Which surface of the target does the binder cover? The target is an acetyltransferase from Proteus mirabilis, and the binder is a nanobody, a single antibody domain that reaches out with three loops, CDR1, CDR2 and CDR3. Everything said here about structure or outcome is computed; none of it comes from a laboratory measurement.

The target's sequence: MKCLTAIDKSIINNPFYVIDDKKLSIPVASGFLDLKTGFAEAIFTLPECMGKGYAGLILKQLQYEAKQRNFVQLFLDATPNAMLFYLKQGFTVLEEREYYSSLAQANLHCYRMYIDL

The nanobody's starting sequence: QVQLVESGGGLVQAGGSLRLSCAASRRIFRFYEIAWFRQAPGKEREFVAKINSNTGSTTYGDSVKGRFTISRDNAEYLVYLQMDSLKPEDTAVYYCAAARPEADWGNLDEIDYWGQGTQVTVSS

The predicted pose of the binder on its target:
Amino acid sequence: MKCLTAIDKSIINNPFYVIDDKKLSIPVASGFLDLKTGFAEAIFTLPECMGKGYAGLILKQLQYEAKQRNFVQLFLDATPNAMLFYLKQGFTVLEEREYYSSLAQANLHCYRMYIDL
Amino acid sequence: QVQLVESGGGLVQAGGSLRLSCAASRRIFRFYEIAWFRQAPGKEREFVAKINSNTGSTTYGDSVKGRFTISRDNAEYLVYLQMDSLKPEDTAVYYCAAARPEADWGNLDEIDYWGQGTQVTVSS
Repeated sequence: MKCLTAIDKSIINNPFYVIDDKKLSIPVASGFLDLKTGFAEAIFTLPECMGKGYAGLILKQLQYEAKQRNFVQLFLDATPNAMLFYLKQGFTVLEEREYYSSLAQANLHCYRMYIDL
Repeated sequence: QVQLVESGGGLVQAGGSLRLSCAASRRIFRFYEIAWFRQAPGKEREFVAKINSNTGSTTYGDSVKGRFTISRDNAEYLVYLQMDSLKPEDTAVYYCAAARPEADWGNLDEIDYWGQGTQVTVSS
């Protein structure tokens, strides 16, 4: 099991965080805060590293950054299969939404979720 | 169902002050950005001011910057527009509006809720 913590704030305008594998020096998880909307965006974990808590560490860092910037809430849009994970991270479902996916050429469901900071 | 209600409009002399209030439902107040727009006779609705529900950050239209102040009362779910140094050209119907955080406020079709409006008349 490899656990890396690396905080990178070099992304102009939107804080972007990466966890690197210390031995391999590669990113294994990432995500960013959209300062315009207050959303956690592009939460990613390498497939072979999933289930190891990396997304949770990214989310905790995004919550911290939002709080330091005086946000009172952090939002995200979760796919149905990720909703339970975000519930366990302390997020609350706000509403169900549909969005058009050009890849799927169909409307897909997501859940807008939030956490109070 | 009524989600936003404006109040506080009236007649005021040029150079005077007026405070508008927008009462919002708890859901709109917590989770939406709230803004003021105005519409003068024969004109399109014009952005006046908005306040970010998350940070409290404010943005103002060029014609009102420095004279108008938007603020929030978190206990009462109110958004205020304090209007100072009023001019006859500020005469309009003032609307409270709410949209989701990702909305483009320059596109009025993306605004989810509008109040019914309150008249402000500034006499010279």

Residues are numbered sequentially along each chain. The covered surface mixes strands and loops. Its center is greasy, with the target's Phe75, Leu94 and Tyr114. Around this lie charged residues, Glu95, Arg97, Arg112 and Asp116, and a loop edge running through Lys36, Thr37, Phe71 and Val72.

How does the starting nanobody meet it? In CDR1, Phe31 lies on the greasy center, while Arg27 and Arg30 form salt bridges with the target's Glu95 and Asp116. In CDR2, Asn54 hydrogen-bonds to the backbone of Val72 and Gln73, and Thr55 rests on Phe71. In CDR3, Arg100 pairs with Glu95, Pro101 touches Thr37 and Phe39, and Glu102 bridges Arg97 and Arg112.

### p.Arg100Lys

What is the verdict on p.Arg100Lys, in CDR3: tighter, looser or the same binding? Tighter, by prediction, so this variant becomes the parent sequence.

What changes at the interface? Arg100 pairs with the target's Glu95 but sits near two like charges, Arg97 and Arg112. Lys100 keeps the Glu95 salt bridge, with only Arg97 still listed close by. In CDR2, Asn54 gains a hydrogen bond to the backbone of Thr37, and Thr55 gains one to the backbone of Lys36. Arg27 loses its bridge to Glu95. Lysine probably suits the spot because it keeps the positive charge that Glu95 calls for; why it should surpass arginine is less clear.

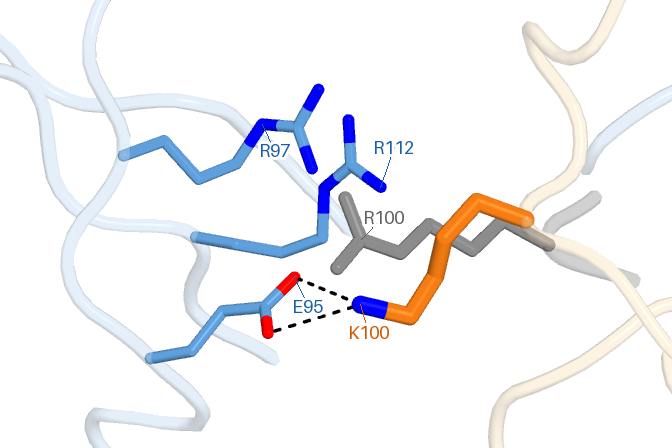
Close-up of p.Arg100Lys, with the old side chain in gray, the new one in orange and the target's Glu95, Arg97 and Arg112 in blue. These views use one predicted model apiece and draw its polar contacts as dashes; the description keeps to bonds found in a majority of the models.

### p.Phe31Tyr

Is the p.Phe31Tyr variant, changed in CDR1, predicted to strengthen or weaken binding to the target? It is predicted to weaken it, and the parent sequence stays as it is.

Does the new ring lose its place? No: Tyr31 still packs against the target's Phe75, Leu94 and Tyr114, as Phe31 does. The recorded loss is elsewhere, in Asn54's hydrogen bond to the backbone of Thr37. Tyrosine's added hydroxyl is polar, which may suit this greasy patch less well than a plain ring.

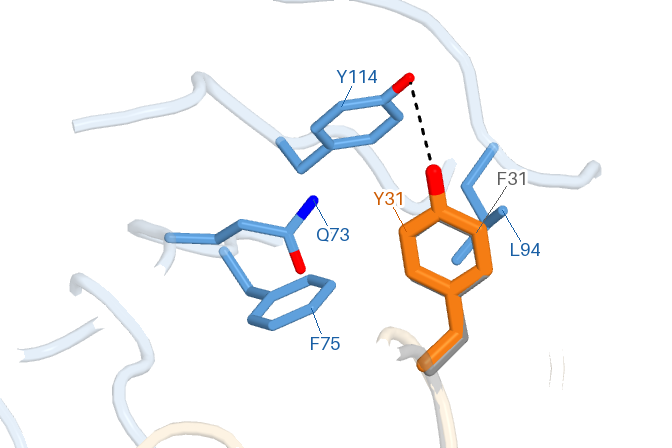
Close-up of p.Phe31Tyr with the target's Gln73, Phe75, Leu94 and Tyr114.

### p.Arg30Val

Could p.Arg30Val, also in CDR1, boost the binder's affinity for the target? No, it likely reduces it, and by a large margin; the replacement is not kept.

What does Arg30 do that Val30 cannot? Arg30 holds a salt bridge with the target's Asp116. Val30 has no charge and only grazes Gln73 and Phe75. Arg27 regains its bridge to Glu95 in this variant, yet that does not rescue the prediction. The likely reason is that Asp116 is left without a positive partner.

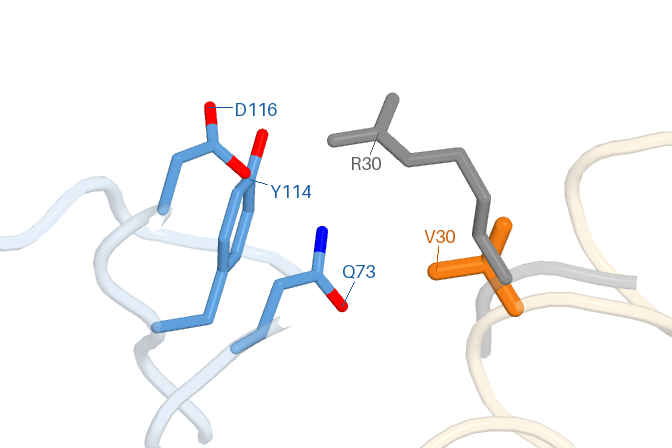
Close-up of p.Arg30Val with the target's Gln73, Tyr114 and Asp116.

### p.Phe31Ile

How does p.Phe31Ile fare against the target compared with the parent sequence? Much worse, according to the prediction, so Phe31 remains.

Isn't isoleucine greasy too? It is, but it is smaller and has no aromatic ring. Ile31 packs only on the target's Leu94, where Phe31 also covers Phe75 and Tyr114. Asn54 loses its hydrogen bond to the backbone of Thr37 and its backbone pairing with Val72, while Arg27 regains Glu95. The lost ring contacts plausibly account for much of the drop.

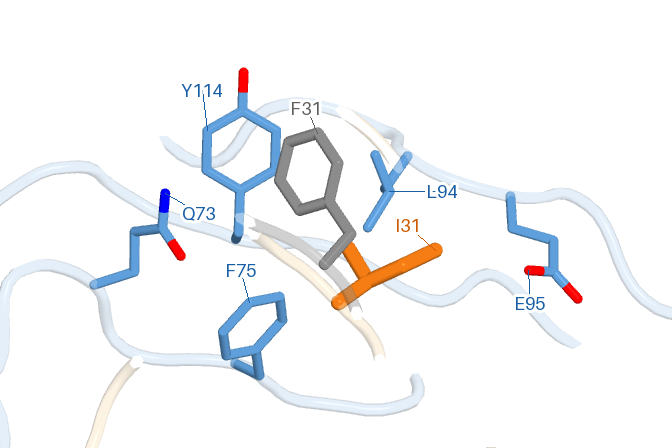
Close-up of p.Phe31Ile with the target's Gln73, Phe75, Leu94, Glu95 and Tyr114.

### p.Glu33Phe

What is the verdict on p.Glu33Phe, in CDR1: tighter, looser or the same? Far looser, by prediction, and the parent sequence is unchanged.

How can a residue at the margin matter so much? Glu33 has only a faint contact with the target's Lys36, and Phe33 makes similarly faint ones with Lys36 and Thr37. Nearby, Asn52 gains a hydrogen bond to the backbone of Thr37, but Asn54 loses its own there, along with its backbone pairing to Val72. Removing a negative charge near Lys36 may contribute, though the direct contacts hardly explain so large a fall.

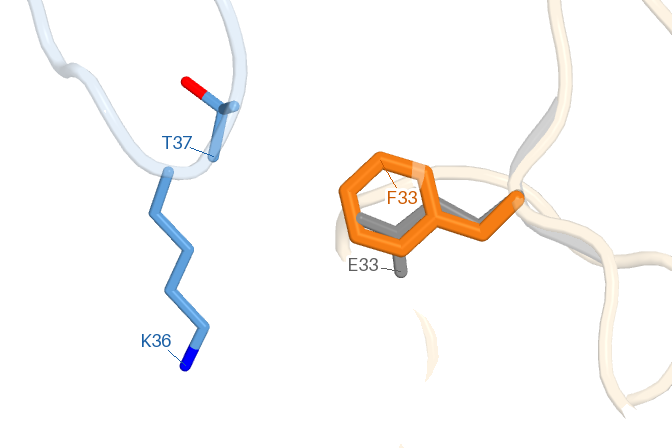
Close-up of p.Glu33Phe with the target's Lys36 and Thr37.

### p.Glu102Ser

Is the p.Glu102Ser variant, changed in CDR3, predicted to strengthen or weaken binding? To weaken it greatly; Glu102 stays in the parent sequence.

What goes missing? Glu102 bridges two of the target's arginines, Arg97 and Arg112. Ser102 keeps no lasting contact with the target. Phe31 picks up Gln73 and Lys100 packs against Glu95, but Asn54 loses its hydrogen bond to the backbone of Thr37. The simplest inference is that serine, being uncharged, cannot balance the two arginines.

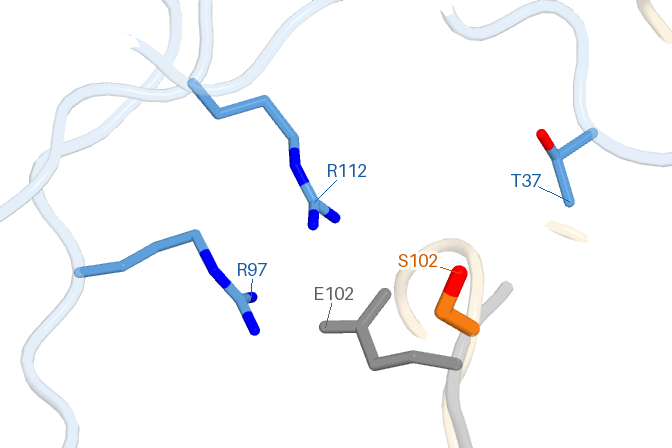
Close-up of p.Glu102Ser with the target's Thr37, Arg97 and Arg112.

### p.Glu102Gly

Could p.Glu102Gly boost the binder's affinity? No, it likely reduces it severely, and the replacement is dropped.

Does anything make up for the missing side chain? Some contacts do appear: Pro101 packs on the target's Phe39 and its backbone hydrogen-bonds to Arg112, while Lys100 packs on Glu95. Against that, both salt bridges from Glu102 vanish, and Asn54 loses its links to the backbones of Thr37 and Val72. As with serine, the absent negative charge is the likely problem.

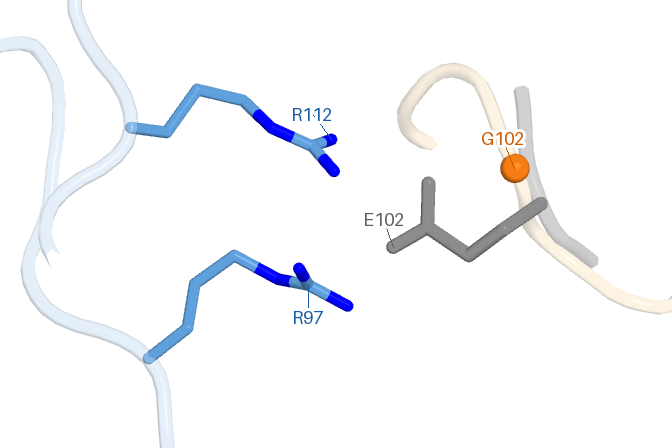
Close-up of p.Glu102Gly with the target's Arg97 and Arg112.

### p.Phe31Glu

How does p.Phe31Glu, in CDR1, compare with the parent sequence? It fares far worse in the prediction, so Phe31 is retained.

Where does Glu31 go? The model does not place this variant reliably, so no new contacts can be read from it. What is known is the site it would inherit: Phe31's packing against the target's Phe75, Leu94 and Tyr114. A negative charge is probably a poor match for that greasy surface.

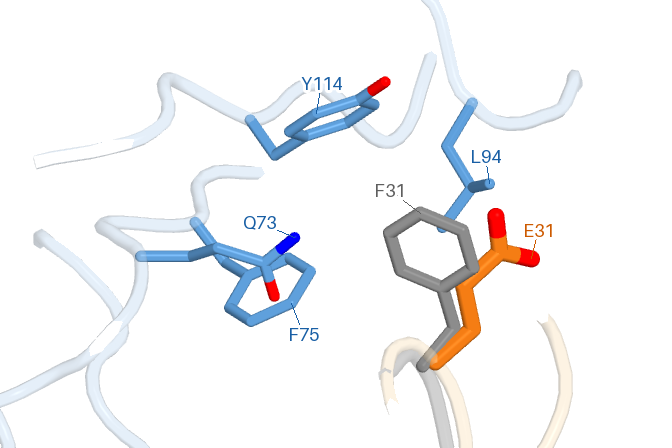
Close-up of p.Phe31Glu, the variant laid onto the earlier design's pose, with the target's Gln73, Phe75, Leu94 and Tyr114.

### p.Ser57Gly

What is the verdict on p.Ser57Gly, in CDR2: tighter, looser or the same? Looser, by prediction, and Ser57 stays.

What does such a small side chain contribute? Ser57 packs on the target's Lys36, whereas Gly57 has no steady contact. The neighbors suffer as well: Thr55 loses both its packing on Lys36 and its hydrogen bond to that residue's backbone, and Asn54 loses its bond to the backbone of Thr37. Glycine, lacking a side chain, probably leaves this edge too thinly covered.

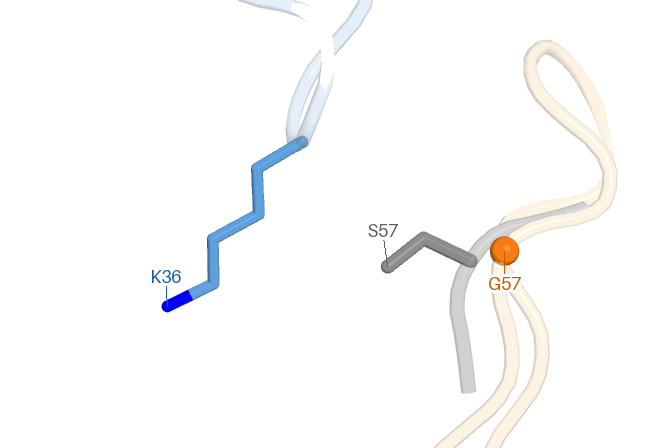
Close-up of p.Ser57Gly with the target's Lys36.

### p.Thr55Ala

Is the p.Thr55Ala variant, again in CDR2, predicted to strengthen or weaken binding? To weaken it strongly; the parent sequence keeps Thr55.

What does threonine supply here? Its side chain hydrogen-bonds to the backbone of the target's Lys36 and packs on Lys36, Thr37 and Phe71. Ala55 keeps only Phe71, and Asn54 loses its backbone pairing with Val72. Alanine has no hydroxyl, so the lost hydrogen bond is a likely part of the cost.

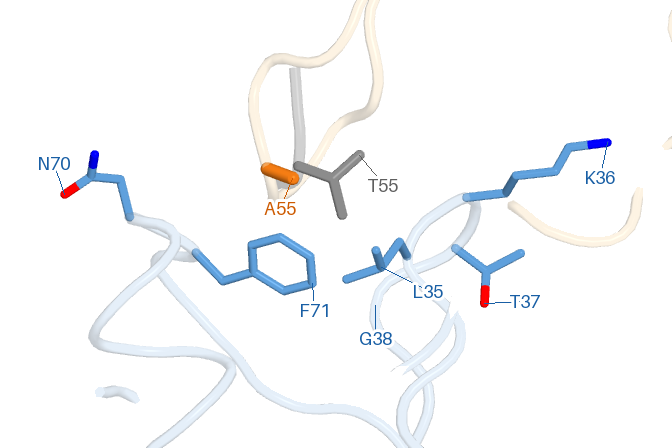
Close-up of p.Thr55Ala with the target's Leu35, Lys36, Thr37, Gly38, Asn70 and Phe71.

### p.Ser57Gln

Could p.Ser57Gln boost affinity for the target? No, it likely reduces it, and Ser57 is kept.

Does the longer side chain reach anything new? It does not: Gln57 packs on the target's Lys36, just as Ser57 does, and no other contact changes. The contacts therefore don't explain the result. Extra length at this position simply brings no visible return.

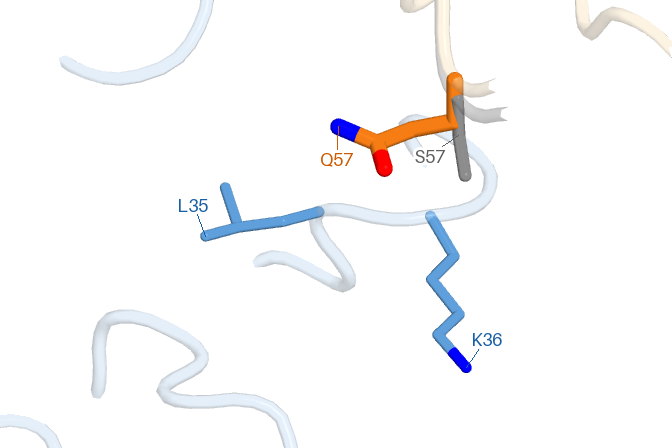
Close-up of p.Ser57Gln with the target's Leu35 and Lys36.

### p.Ser57Tyr

How does p.Ser57Tyr fare against the parent sequence? Better, as predicted, so it joins p.Arg100Lys in a new parent sequence.

What does tyrosine reach? Tyr57 keeps the packing on the target's Lys36 and adds Ile12. A broad aromatic ring can cover a greasy neighbor while still lying against lysine, which is a reasonable explanation for the gain.

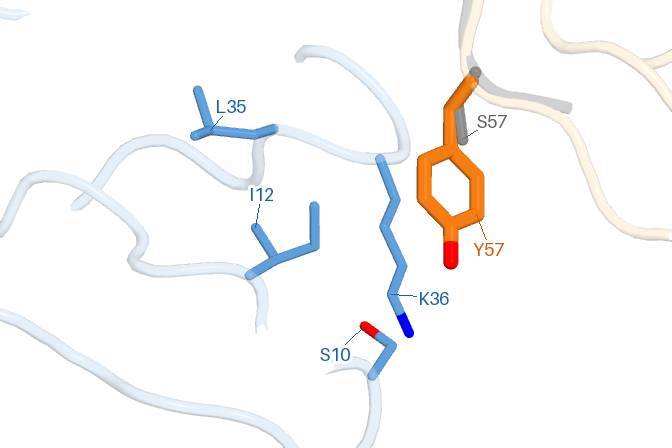
Close-up of p.Ser57Tyr with the target's Ser10, Ile12, Leu35 and Lys36.

### p.Asn54Phe

What is the verdict on p.Asn54Phe, in CDR2: tighter, looser or the same? Far looser, by prediction, and Asn54 remains.

Doesn't a large ring find contacts? It finds some: Phe54 packs on the target's Thr37 and Phe75, and its backbone pairs with Val72. But Asn54's side chain hydrogen-bonds to the backbone of Val72 and Gln73, and those bonds disappear. Phenylalanine's side chain cannot form them, which probably outweighs the added packing.

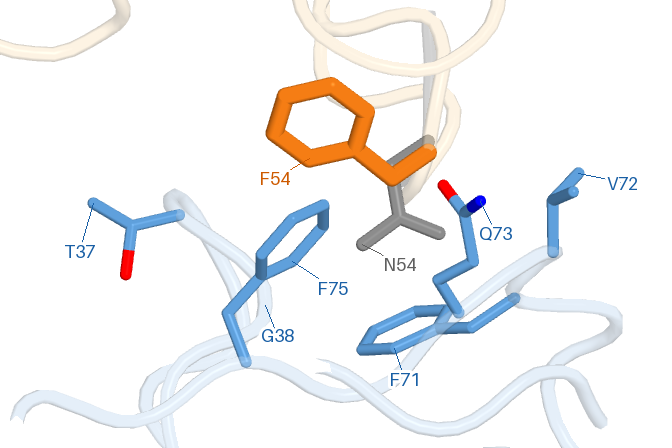
Close-up of p.Asn54Phe with the target's Thr37, Gly38, Phe71, Val72, Gln73 and Phe75.

### p.Ser53Phe

Is the p.Ser53Phe variant, next door in CDR2, predicted to strengthen or weaken binding? To weaken it by a wide margin; the parent sequence is unchanged.

Do the contacts show why? Not really. Both Ser53 and Phe53 have only slight contact with the target's Val72. Phe31 gains Gln73, and the binder's Arg72 gains a hydrogen bond to the backbone of Asn70, while Pro101 loses Thr37. The size of the fall remains unexplained.

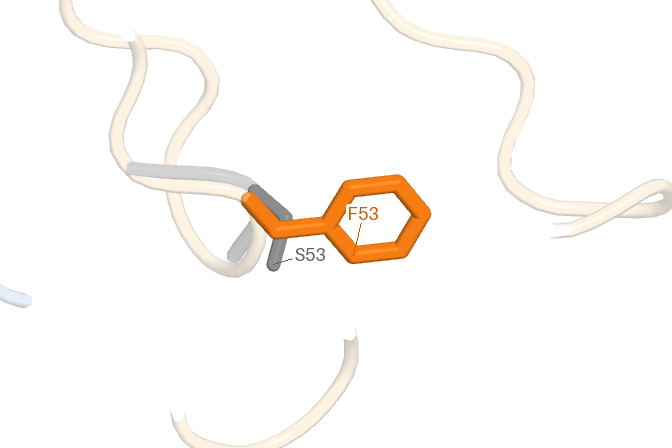
Close-up of p.Ser53Phe, where no target residue is close enough to be drawn.

### p.Phe31Ser

Could p.Phe31Ser, in CDR1, boost affinity? No, it likely reduces it, and Phe31 stays.

What is left at the greasy center? Very little: Ser31 only brushes the target's Leu94, and the packing on Phe75 and Tyr114 is gone. Serine is small and polar, so it probably cannot fill the ring's place. Its predicted loss is nevertheless milder than isoleucine's, which the contacts do not explain.

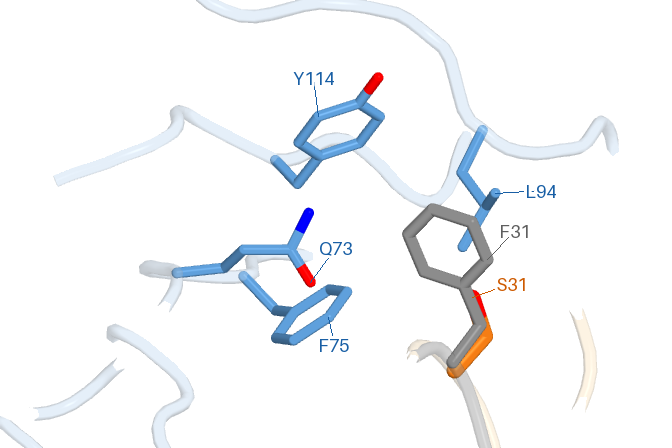
Close-up of p.Phe31Ser with the target's Gln73, Phe75, Leu94 and Tyr114.

### The resulting design

Which sequence comes out best? It is the parent sequence carrying p.Arg100Lys and p.Ser57Tyr, predicted to bind far better than the starting nanobody, with a confidently modelled interface.

The best design's sequence: QVQLVESGGGLVQAGGSLRLSCAASRRIFRFYEIAWFRQAPGKEREFVAKINSNTGYTTYGDSVKGRFTISRDNAEYLVYLQMDSLKPEDTAVYYCAAAKPEADWGNLDEIDYWGQGTQVTVSS

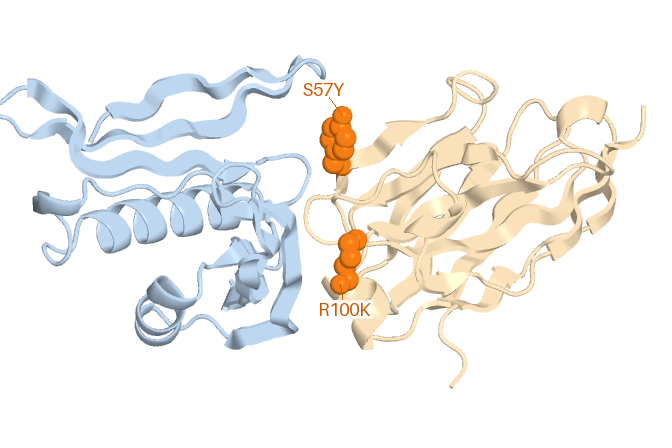
The whole final complex, with the target in pale blue, the binder in pale orange and the side chains that differ from the start as orange spheres.

### What this target wants from a binder

Which positions carry the interface? The predictions favor Phe31 over the greasy center: tyrosine, isoleucine, serine and glutamate all do worse there. Around it, they favor charges that answer the target's own. Arg30 faces Asp116, Lys100 faces Glu95, and Glu102 faces Arg97 and Arg112. Arg27's bridge to Glu95 seems less important, since it returns in variants that still score poorly.

What suits the loop edge? Asn54 and Thr55 appear valuable for side chains that hydrogen-bond to the target's backbone. At position 57, an aromatic tyrosine that reaches Ile12 is favored over serine, glycine or glutamine.

What is best avoided? The predictions speak against removing the charges at 30 and 102, placing a charge at 31, or trading Asn54's hydrogen bonds for a greasy ring. Phenylalanine at 33 or 53 is also disfavored, though the reasons there stay uncertain.